# Reshaping an antibody against a Qipengyuania DUF6894 protein

A phenylalanine sat on a helix of the target, a DUF6894 family protein from Qipengyuania, near a loop rich in aspartate and glutamate. An antibody Fv was modelled against this oily and acidic surface. Every structure here, and every gain, loss or tie, was computed rather than measured.

Target sequence: MDTSMPRYFFDLHDNFTETDDLGTELLDDPAARIAAVQFAGEVLKNEPEILEVGTLQIDARDTEGNILFTVDIRLKDRR

Starting antibody: VH: QVQLQQSGPELVRPGVSVKISCKGSGYRTIIFNVHWVKQSHAESLEWIGVIQFFFGSTNYNQKFKDKATMTVDISSSTAYLELARLTSEDSAIYYCARIRGSPPDGDYWGQGTLVTVSS VL: DIVMTQTPKFLLVSAGDKVTITCKASQSVDNDLTWYQQKPGQSPKLLIYYANKRATGVPDRFTGSGYGTDFTFTISTVQAEDLAVYFCQQKLGGHLTFGGGTKVEIK

Backbone model:
């Protein structure tokens, strides 16, 4: 029996789209949620100005192309 | 703008290993997939594989699976290609590249690393 | 693996000539075909993506066409600076395959 884990694809959206066409094997959906949040954190750490032009959105997709969940981050100016 | 800077030329004897580096700088370098390509002569480009910076996932051309090992170091924005048990057939220029599916902003390629295997 | 058969392997032309290069895939790649130019001593440079779209800054004399398995790349009026090797490349499912290259020389 192949012990393959589910494969997840993490697309990154702001003013540009970075489509993940390779994917990553992760244990399950909870692990994929954690991975998506960690990915978003790393993007923000390396590009903190990314939210000045809009939002940061990461869509997690399965092998069939279905969006399973979205991490959506925005900076709102309240003035 | 993305820039990919590769390590310098290698002159080695057969049987040893070499590790080539590819340091990215500029926009979104830590999230890029890095492709490795071998050029044995002017009319020969061969895809070695792709590695994802953040997730570390890889996909190898089967031809290179026992020859090449791709790794990344996120903290330094650097991708690595290790070539094992070198022979004269491994003498080539090796490129790292960020290749996209729909690039109005184009592809980005390193300058290439010449590996020469001689006895 | 998808095999990309590129012809011709070599062209010796005069400035102003039309250059035509073809690339045939062993199975359909839809329109996911890229054309690269590699000048002597340089890294490959993307010219055409999605079979027929020019990358930013690529002169109008470079065009591409095709869908499925049969693709054509054309330089309408070749110039001296177009001396290079040209490659087609497919990227189906994240696996890249290059054509065998076409060396274009200007006499």
């Amino acid at each position: 029996m192949d012990t393959s884990m589910p494969r997840y694809f993490f697309d990154l959206h702001d003013n540009f789209t970075e489509t993940d066409d390779l994917g990553t094997e992760l244990l399950d959906d909870p692990a994929a949620r954690i991975a998506a949040v960690q990915f978003a954190g790393e993007v923000l750490k390396n590009e903190p100005e990314i939210l000045e032009v809009g939002t940061l959105q990461i869509d997690a997709r399965d092998t069939e192309g279905n969006i399973l969940f979205t991490v959506d981050i925005r900076l709102k100016d309240r003035r | 703008q993305v820039q990919l800077q590769q390590s310098g030329p290698e002159l080695v004897r057969p049987g040893v290993s070499v590790k080539i580096s590819c340091k990215g700088s500029g926009y979104r370098t830590i999230i890029f997939n890095v492709h490795w390509v071998k050029q044995s002569h002017a009319e020969s480009l061969e895809w070695i594989g792709v590695i994802q910076f953040f997730f570390g996932s890889t996909n190898y051309n089967q031809k290179f699976k026992d020859k090449a090992t791709m790794t990344v170091d996120i903290s330094s924005s650097t991708a690595y290609l290790e070539l094992a048990r070198l022979t004269s057939e491994d003498s080539a220029i090796y490129y790292c590249a960020r290749i996209r599916g729909s690039p109005p902003d184009g592809d980005y390629w390193g300058q290439g690393t010449l590996v020469t295997v001689s006895s | 693996d998808i095999v990309m058969t590129q012809t011709p392997k070599f062209l010796l032309v005069s400035a102003g000539d039309k250059v035509t290069i073809t690339c045939k895939a062993s199975q359909s790649v839809d329109n996911d075909l890229t054309w690269y130019q590699q000048k002597p001593g340089q890294s490959p440079k993307l010219l055409i993506y999605y079979a027929n779209k020019r990358a930013t800054g690529v002169p109008d004399r470079f065009t591409g066409s095709g869908y499925g398995t049969d693709f054509t790349f054309t330089i309408s009026t070749v110039q001296a600076e177009d001396l290079a090797v040209y490659f087609c490349q497919q990227k189906l499912g994240g696996h890249l395959t290059f054509g065998g290259g076409t060396k274009v020389e200007i006499k």

Numbering runs sequentially along each chain. Antibody residues are marked VH or VL, and unmarked residues belong to the target. Each variant was compared with the template, the best design up to that point.

## VH Phe32Met, Asn33Lys and Gln52His

These three replacements were together predicted to boost binding. In CDR-H1, VH Asn33 had only grazed Leu22, whereas lysine rested against it and formed a salt bridge with Asp21. In CDR-H2, VH His52 gave up the glutamine's Leu22 contact and hydrogen bonds to Asp20 and Thr24, and met Phe39 instead. VH position 32 lost a faint touch on Glu18. Charge pairing and ring contact may both have helped, and the variant became the template.

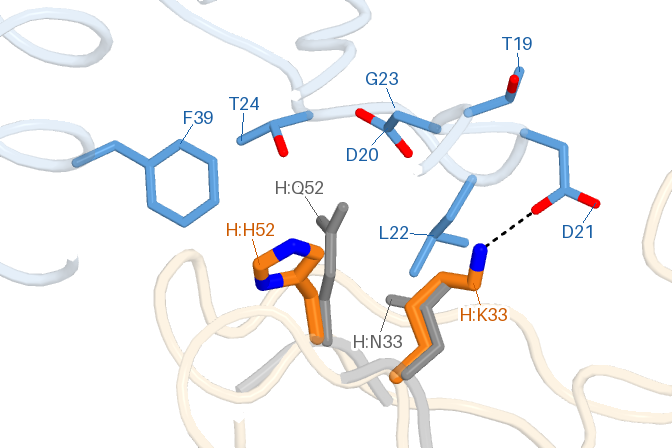
VH Gln52His and Asn33Lys near Asp21, Leu22 and Phe39, with old side chains gray, new ones orange and target residues blue. Each close-up shows one of several predicted models, with close polar atoms joined by dashes; the text follows the consensus of the predictions, so the two can differ.

## VH Ile30Gly and Phe55Tyr

Computed binding went down sharply with this pair. VH Ile30 had lain against the helix at Glu42 and Val43, and glycine left no side chain to do so. VH Tyr55 kept the phenylalanine's partners, Phe10, Thr24 and Phe39. Losing the isoleucine was the more visible cost, though a hydroxyl may also have suited that oily patch poorly.

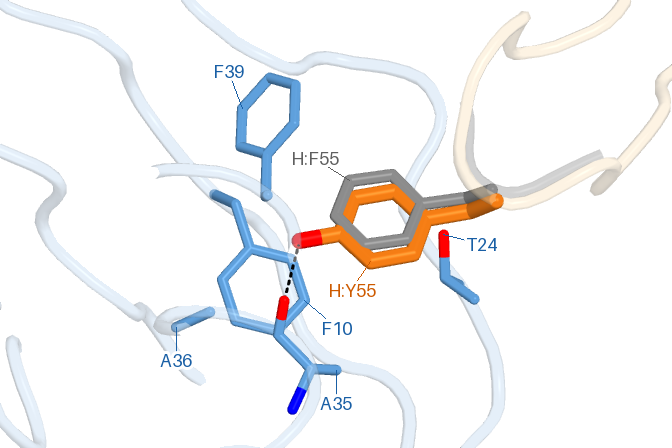
VH Phe55Tyr beside Phe10, Thr24 and Phe39.

## VH Ile30Val, Phe54Tyr and Phe55Met

This variant came out behind in the prediction. The antibody shifted on the target: VH Val30 traded Glu42 for Leu12 and Ile50, VH Tyr54 traded Gln38 for Val43, and VH Met55 traded Thr24 for Ala35. VH Arg28 swapped its Asp14 salt bridge for one with Glu52. With so much moving, no single cause stood out.

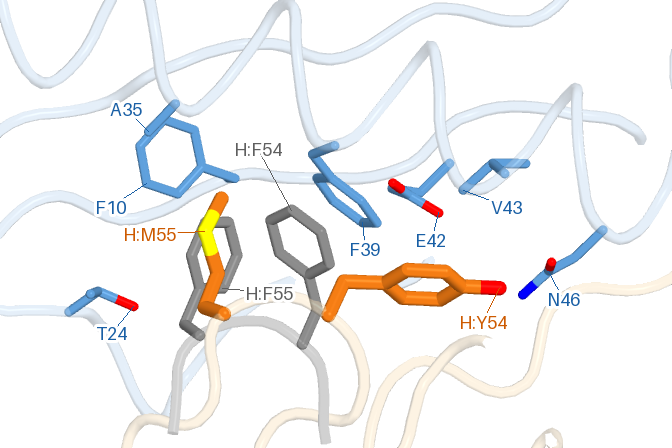
VH Phe55Met and Phe54Tyr with Phe10, Phe39 and Glu42.

## VH Val50Ile, His52Tyr and Thr58Gln

The calculation disfavored these CDR-H2 replacements. VH Ile50 kept the valine's contact with Leu22, and VH Gln58 held nothing steadily where threonine had been marginal. VH Tyr52 left Phe39 for Leu22, a loss that a new salt bridge from VH Lys33 to Asp20 apparently could not offset.

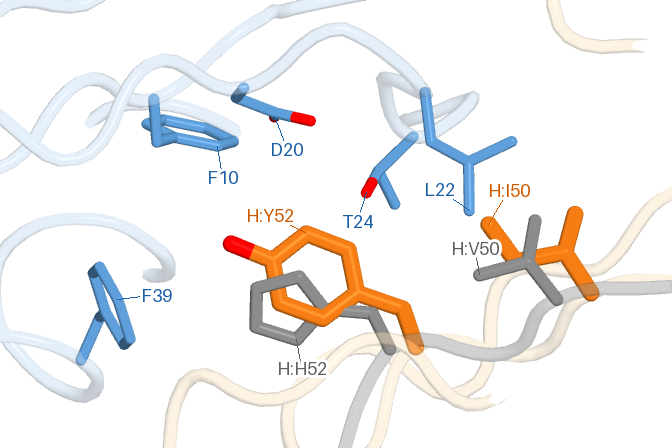
VH His52Tyr and Val50Ile near Leu22 and Phe39.

## VH Ile31Ala

This lone replacement was expected to enhance affinity. Isoleucine had touched Glu18 and Phe39, while alanine kept only Phe39. Nearby, VH Tyr27 gained a hydrogen bond to Asp14 and contact with Phe16. The smaller side chain probably let CDR-H1 settle more comfortably, and it was carried forward.

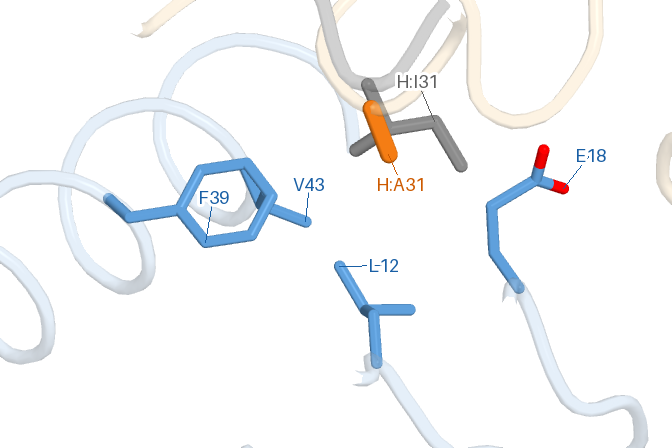
VH Ile31Ala near Glu18 and Phe39.

## VH Met32Ile, Phe55Leu and Pro104Leu

This combination was predicted to diminish binding greatly. VH Phe55 had spanned Phe10, Thr24, Ala35 and Phe39, but leucine reached only Phe10, suggesting that the patch needed a broad ring. In CDR-H3, VH Leu104 lost the proline's contact with Phe16. VH position 32 remained peripheral.

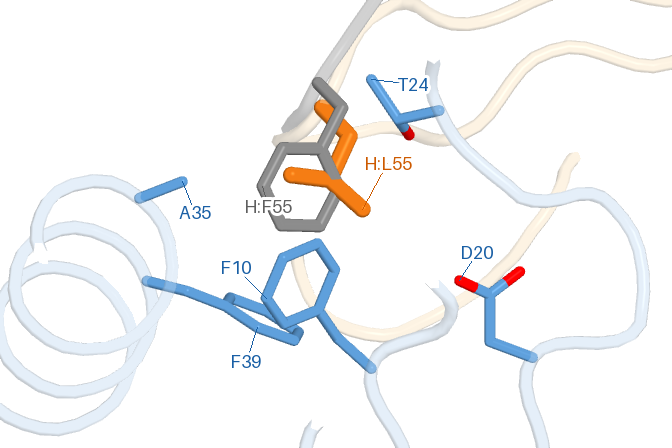
VH Phe55Leu with Phe10, Thr24, Ala35 and Phe39.

## VH Tyr27Gly, Arg28Gly and Lys33Arg

Computed binding fell with these changes. The glycines erased the hold of VH Tyr27 on Asp14 and Phe16, and the whole network of VH Arg28, including salt bridges to Asp14 and Glu18. VH Lys33 had by now been hydrogen bonding to the Thr19 backbone, and arginine paired with Asp21 instead. That probably compensated too little for stripping CDR-H1.

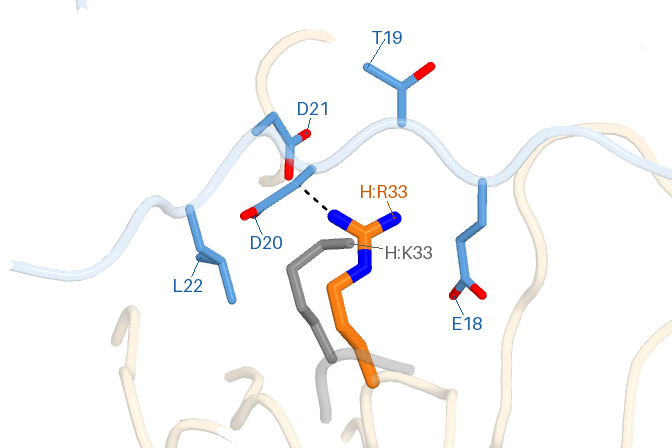
VH Lys33Arg beside Thr19, Asp21 and Leu22.

## VH Asn59Gln

Predicted binding was essentially unchanged. Both amides merely brushed Leu22 from CDR-H2, so the extra length seemed to offer nothing. The template kept asparagine.

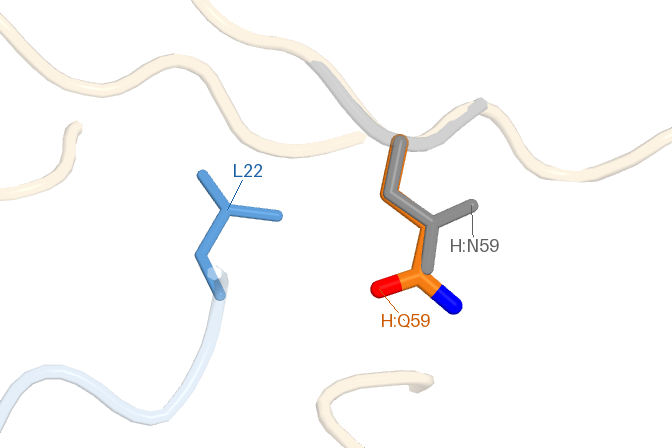
VH Asn59Gln next to Leu22.

## VH Arg28Ile, His52Ile and Gly101Tyr

This trio came out far behind in the prediction. VH Ile28 could not reproduce the arginine's polar bonds to the acidic loop and only skimmed Glu47. VH Ile52 abandoned Phe39 for Leu22, as tyrosine had, and VH Tyr101 found no steady partner. The lost polar network was a likely contributor.

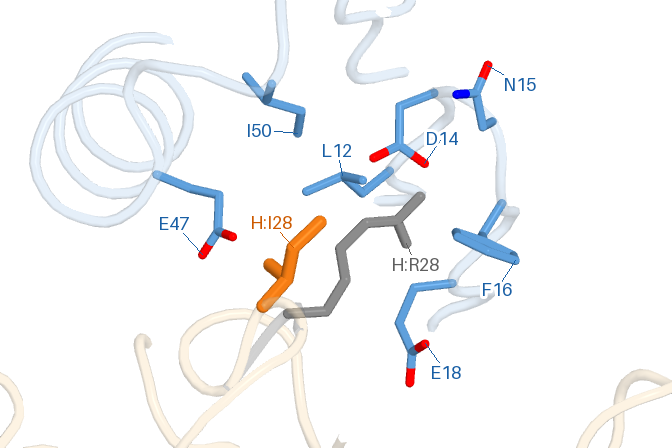
VH Arg28Ile near Asp14, Glu18 and Glu47.

## VH Ala31Ser, Ile51Asp and Phe54Tyr

These replacements were expected to reduce affinity substantially. VH Ser31 loosened the alanine's contact with Phe39, and VH Tyr54 again lost Gln38. VH Asp51 made no steady target contact. Since the isoleucine there had hardly touched the target either, the new charge may have disturbed the antibody's own packing.

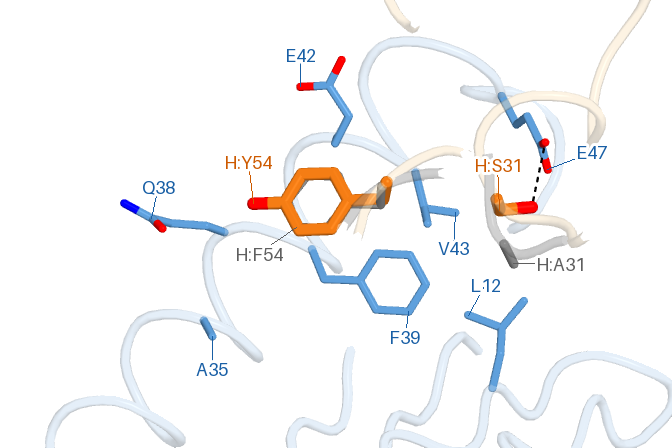
VH Phe54Tyr and Ala31Ser with Gln38, Phe39 and Glu42.

## VH Arg28His and VL Gly94Ser

The calculation favored this pair. VH His28 replaced the arginine's salt bridges to Asp14 and Glu18 with hydrogen bonds, while lying against both residues, Leu12 and Phe16. In CDR-L3, VL Ser94 reached Leu22, where glycine had had no steady contact. VH Ile30 also gained Phe39 and Asn46. A compact polar ring may have fitted the loop more snugly, although the two effects were not separated. Both entered the template.

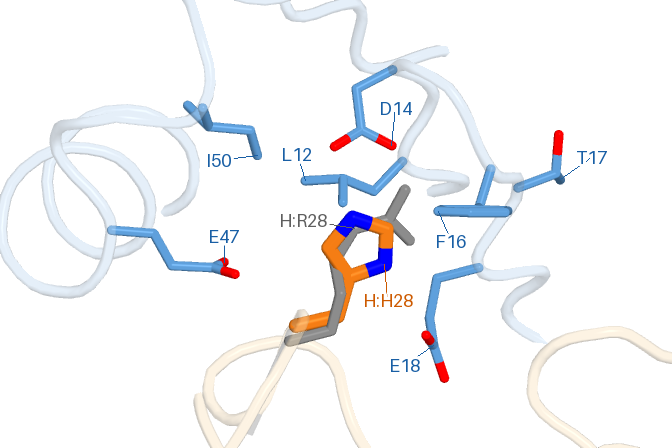
VH Arg28His among Leu12, Asp14, Phe16 and Glu18.

## VH Phe54Tyr, Ser57Gly and Arg98Ser

Here computed binding went down. VH Gly57 lost the serine's hydrogen bond to Thr24, VH Ser98 lost the arginine's salt bridge to Glu18, and VH Tyr54 once more let go of Gln38. VL Lys91 also lost Asp21, which VH Lys33 picked up. Several losses probably added together.

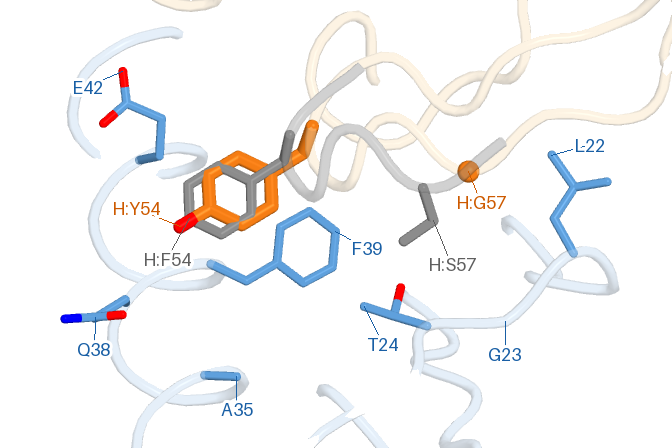
VH Phe54Tyr and Ser57Gly near Thr24, Gln38 and Phe39.

## VH Arg100Thr

The prediction was about level with the template. Threonine gave up a salt bridge to Glu18 and a hydrogen bond to the Thr17 backbone, so contacts alone did not explain the tie. Perhaps VH Arg98 and His28 already served Glu18 adequately. Arginine stayed.

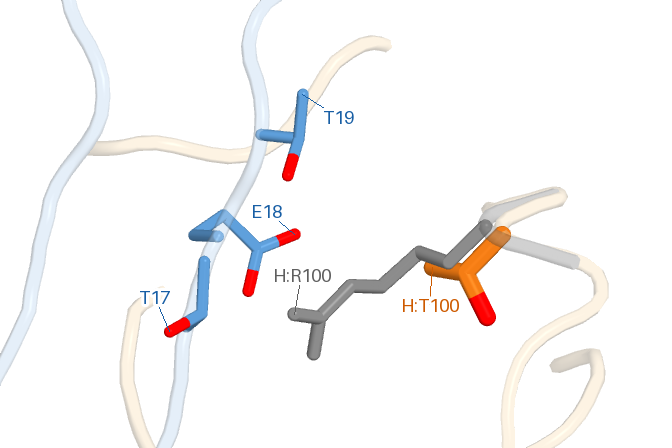
VH Arg100Thr beside Thr17 and Glu18.

## VH Ile30Thr, Phe55Met and Asp105Lys

A large drop in affinity was predicted for this variant. VH Thr30 lost the isoleucine's entire contact with Phe39, Glu42, Val43 and Asn46, whereas VH Met55 kept the phenylalanine's partners. VH Lys105 newly reached Phe16, but VH Tyr27 and His28 lost it. The smaller, more polar residue against the helix was a plausible cause.

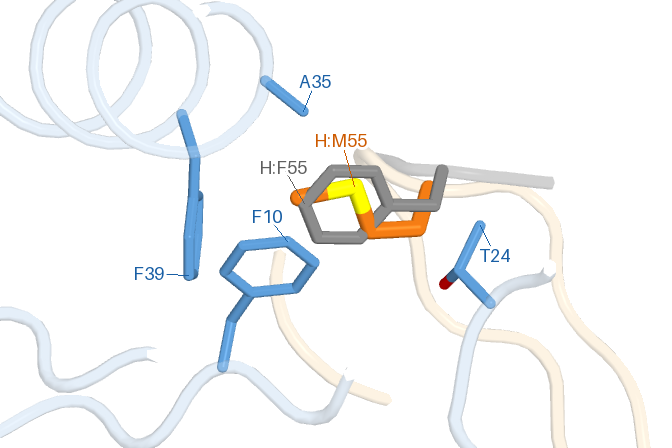
VH Phe55Met with Phe10, Ala35 and Phe39.

## VH Val50Phe and VL Gly93Arg

The calculation strongly disfavored these two. VH Phe50 still touched Leu22, but VL Arg93 found no steady partner, although the glycine had sat near Asp21. VL Lys91 lost its salt bridge to Asp21 and VL Ser94 lost Leu22, suggesting that added bulk displaced CDR-L3.

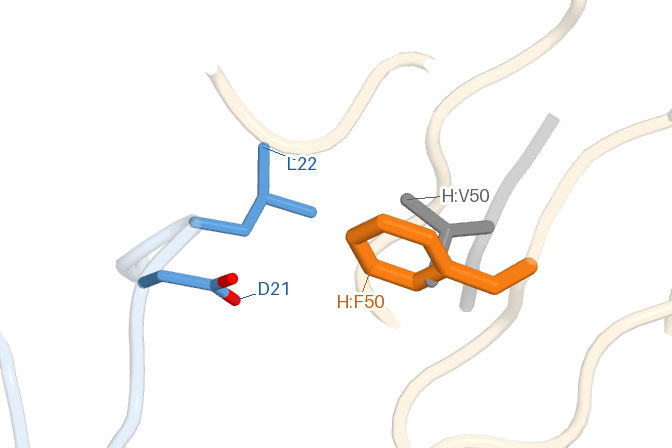
VH Val50Phe near Asp21 and Leu22.

## The final design

The best design was the template that emerged from VH Arg28His and VL Gly94Ser. It also carried VH Ile31Ala, Phe32Met, Asn33Lys and Gln52His. It was predicted to bind far better than the start, with a confidently modelled interface.

Final antibody: VH: QVQLQQSGPELVRPGVSVKISCKGSGYHTIAMKVHWVKQSHAESLEWIGVIHFFFGSTNYNQKFKDKATMTVDISSSTAYLELARLTSEDSAIYYCARIRGSPPDGDYWGQGTLVTVSS VL: DIVMTQTPKFLLVSAGDKVTITCKASQSVDNDLTWYQQKPGQSPKLLIYYANKRATGVPDRFTGSGYGTDFTFTISTVQAEDLAVYFCQQKLGSHLTFGGGTKVEIK

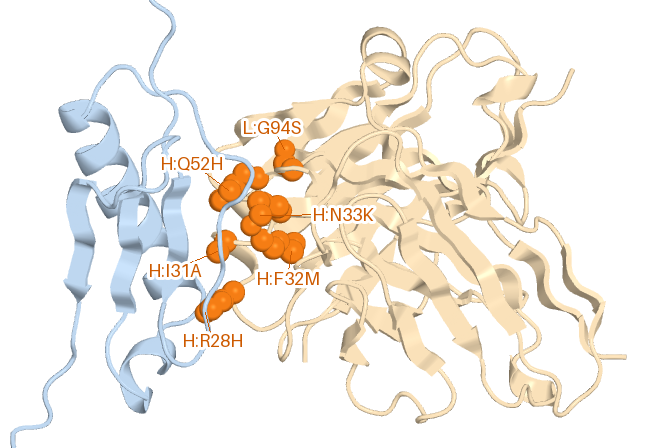
The final complex, with the target pale blue, the antibody pale orange and side chains that differ from the start as orange spheres.

## What this target wants

The predictions favored a close hydrophobic fit around Phe39 and its helix: isoleucine at VH 30, a small alanine at VH 31, histidine at VH 52 and phenylalanines at VH 54 and 55. Of these, only the alanine was tested alone.

Along the acidic loop, they favored polar partners: histidine at VH 28 for Asp14 and Glu18, arginine at VH 98 for Glu18, lysines at VH 33 and VL 91 near Thr19 and Asp21, and serine at VH 57 for Thr24. VH Tyr27 and Pro104 covered Phe16, while the modest VH Val50 and VL Ser94 flanked Leu22. VH 59 and 100 tolerated the replacements tried.

The calculation disfavored variants that shrank VH 30, replaced either CDR-H2 phenylalanine, removed the polar side chain at VH 28, put a charge at VH 51 or added bulk near Leu22. Each came with other replacements, so these are patterns to avoid rather than isolated causes.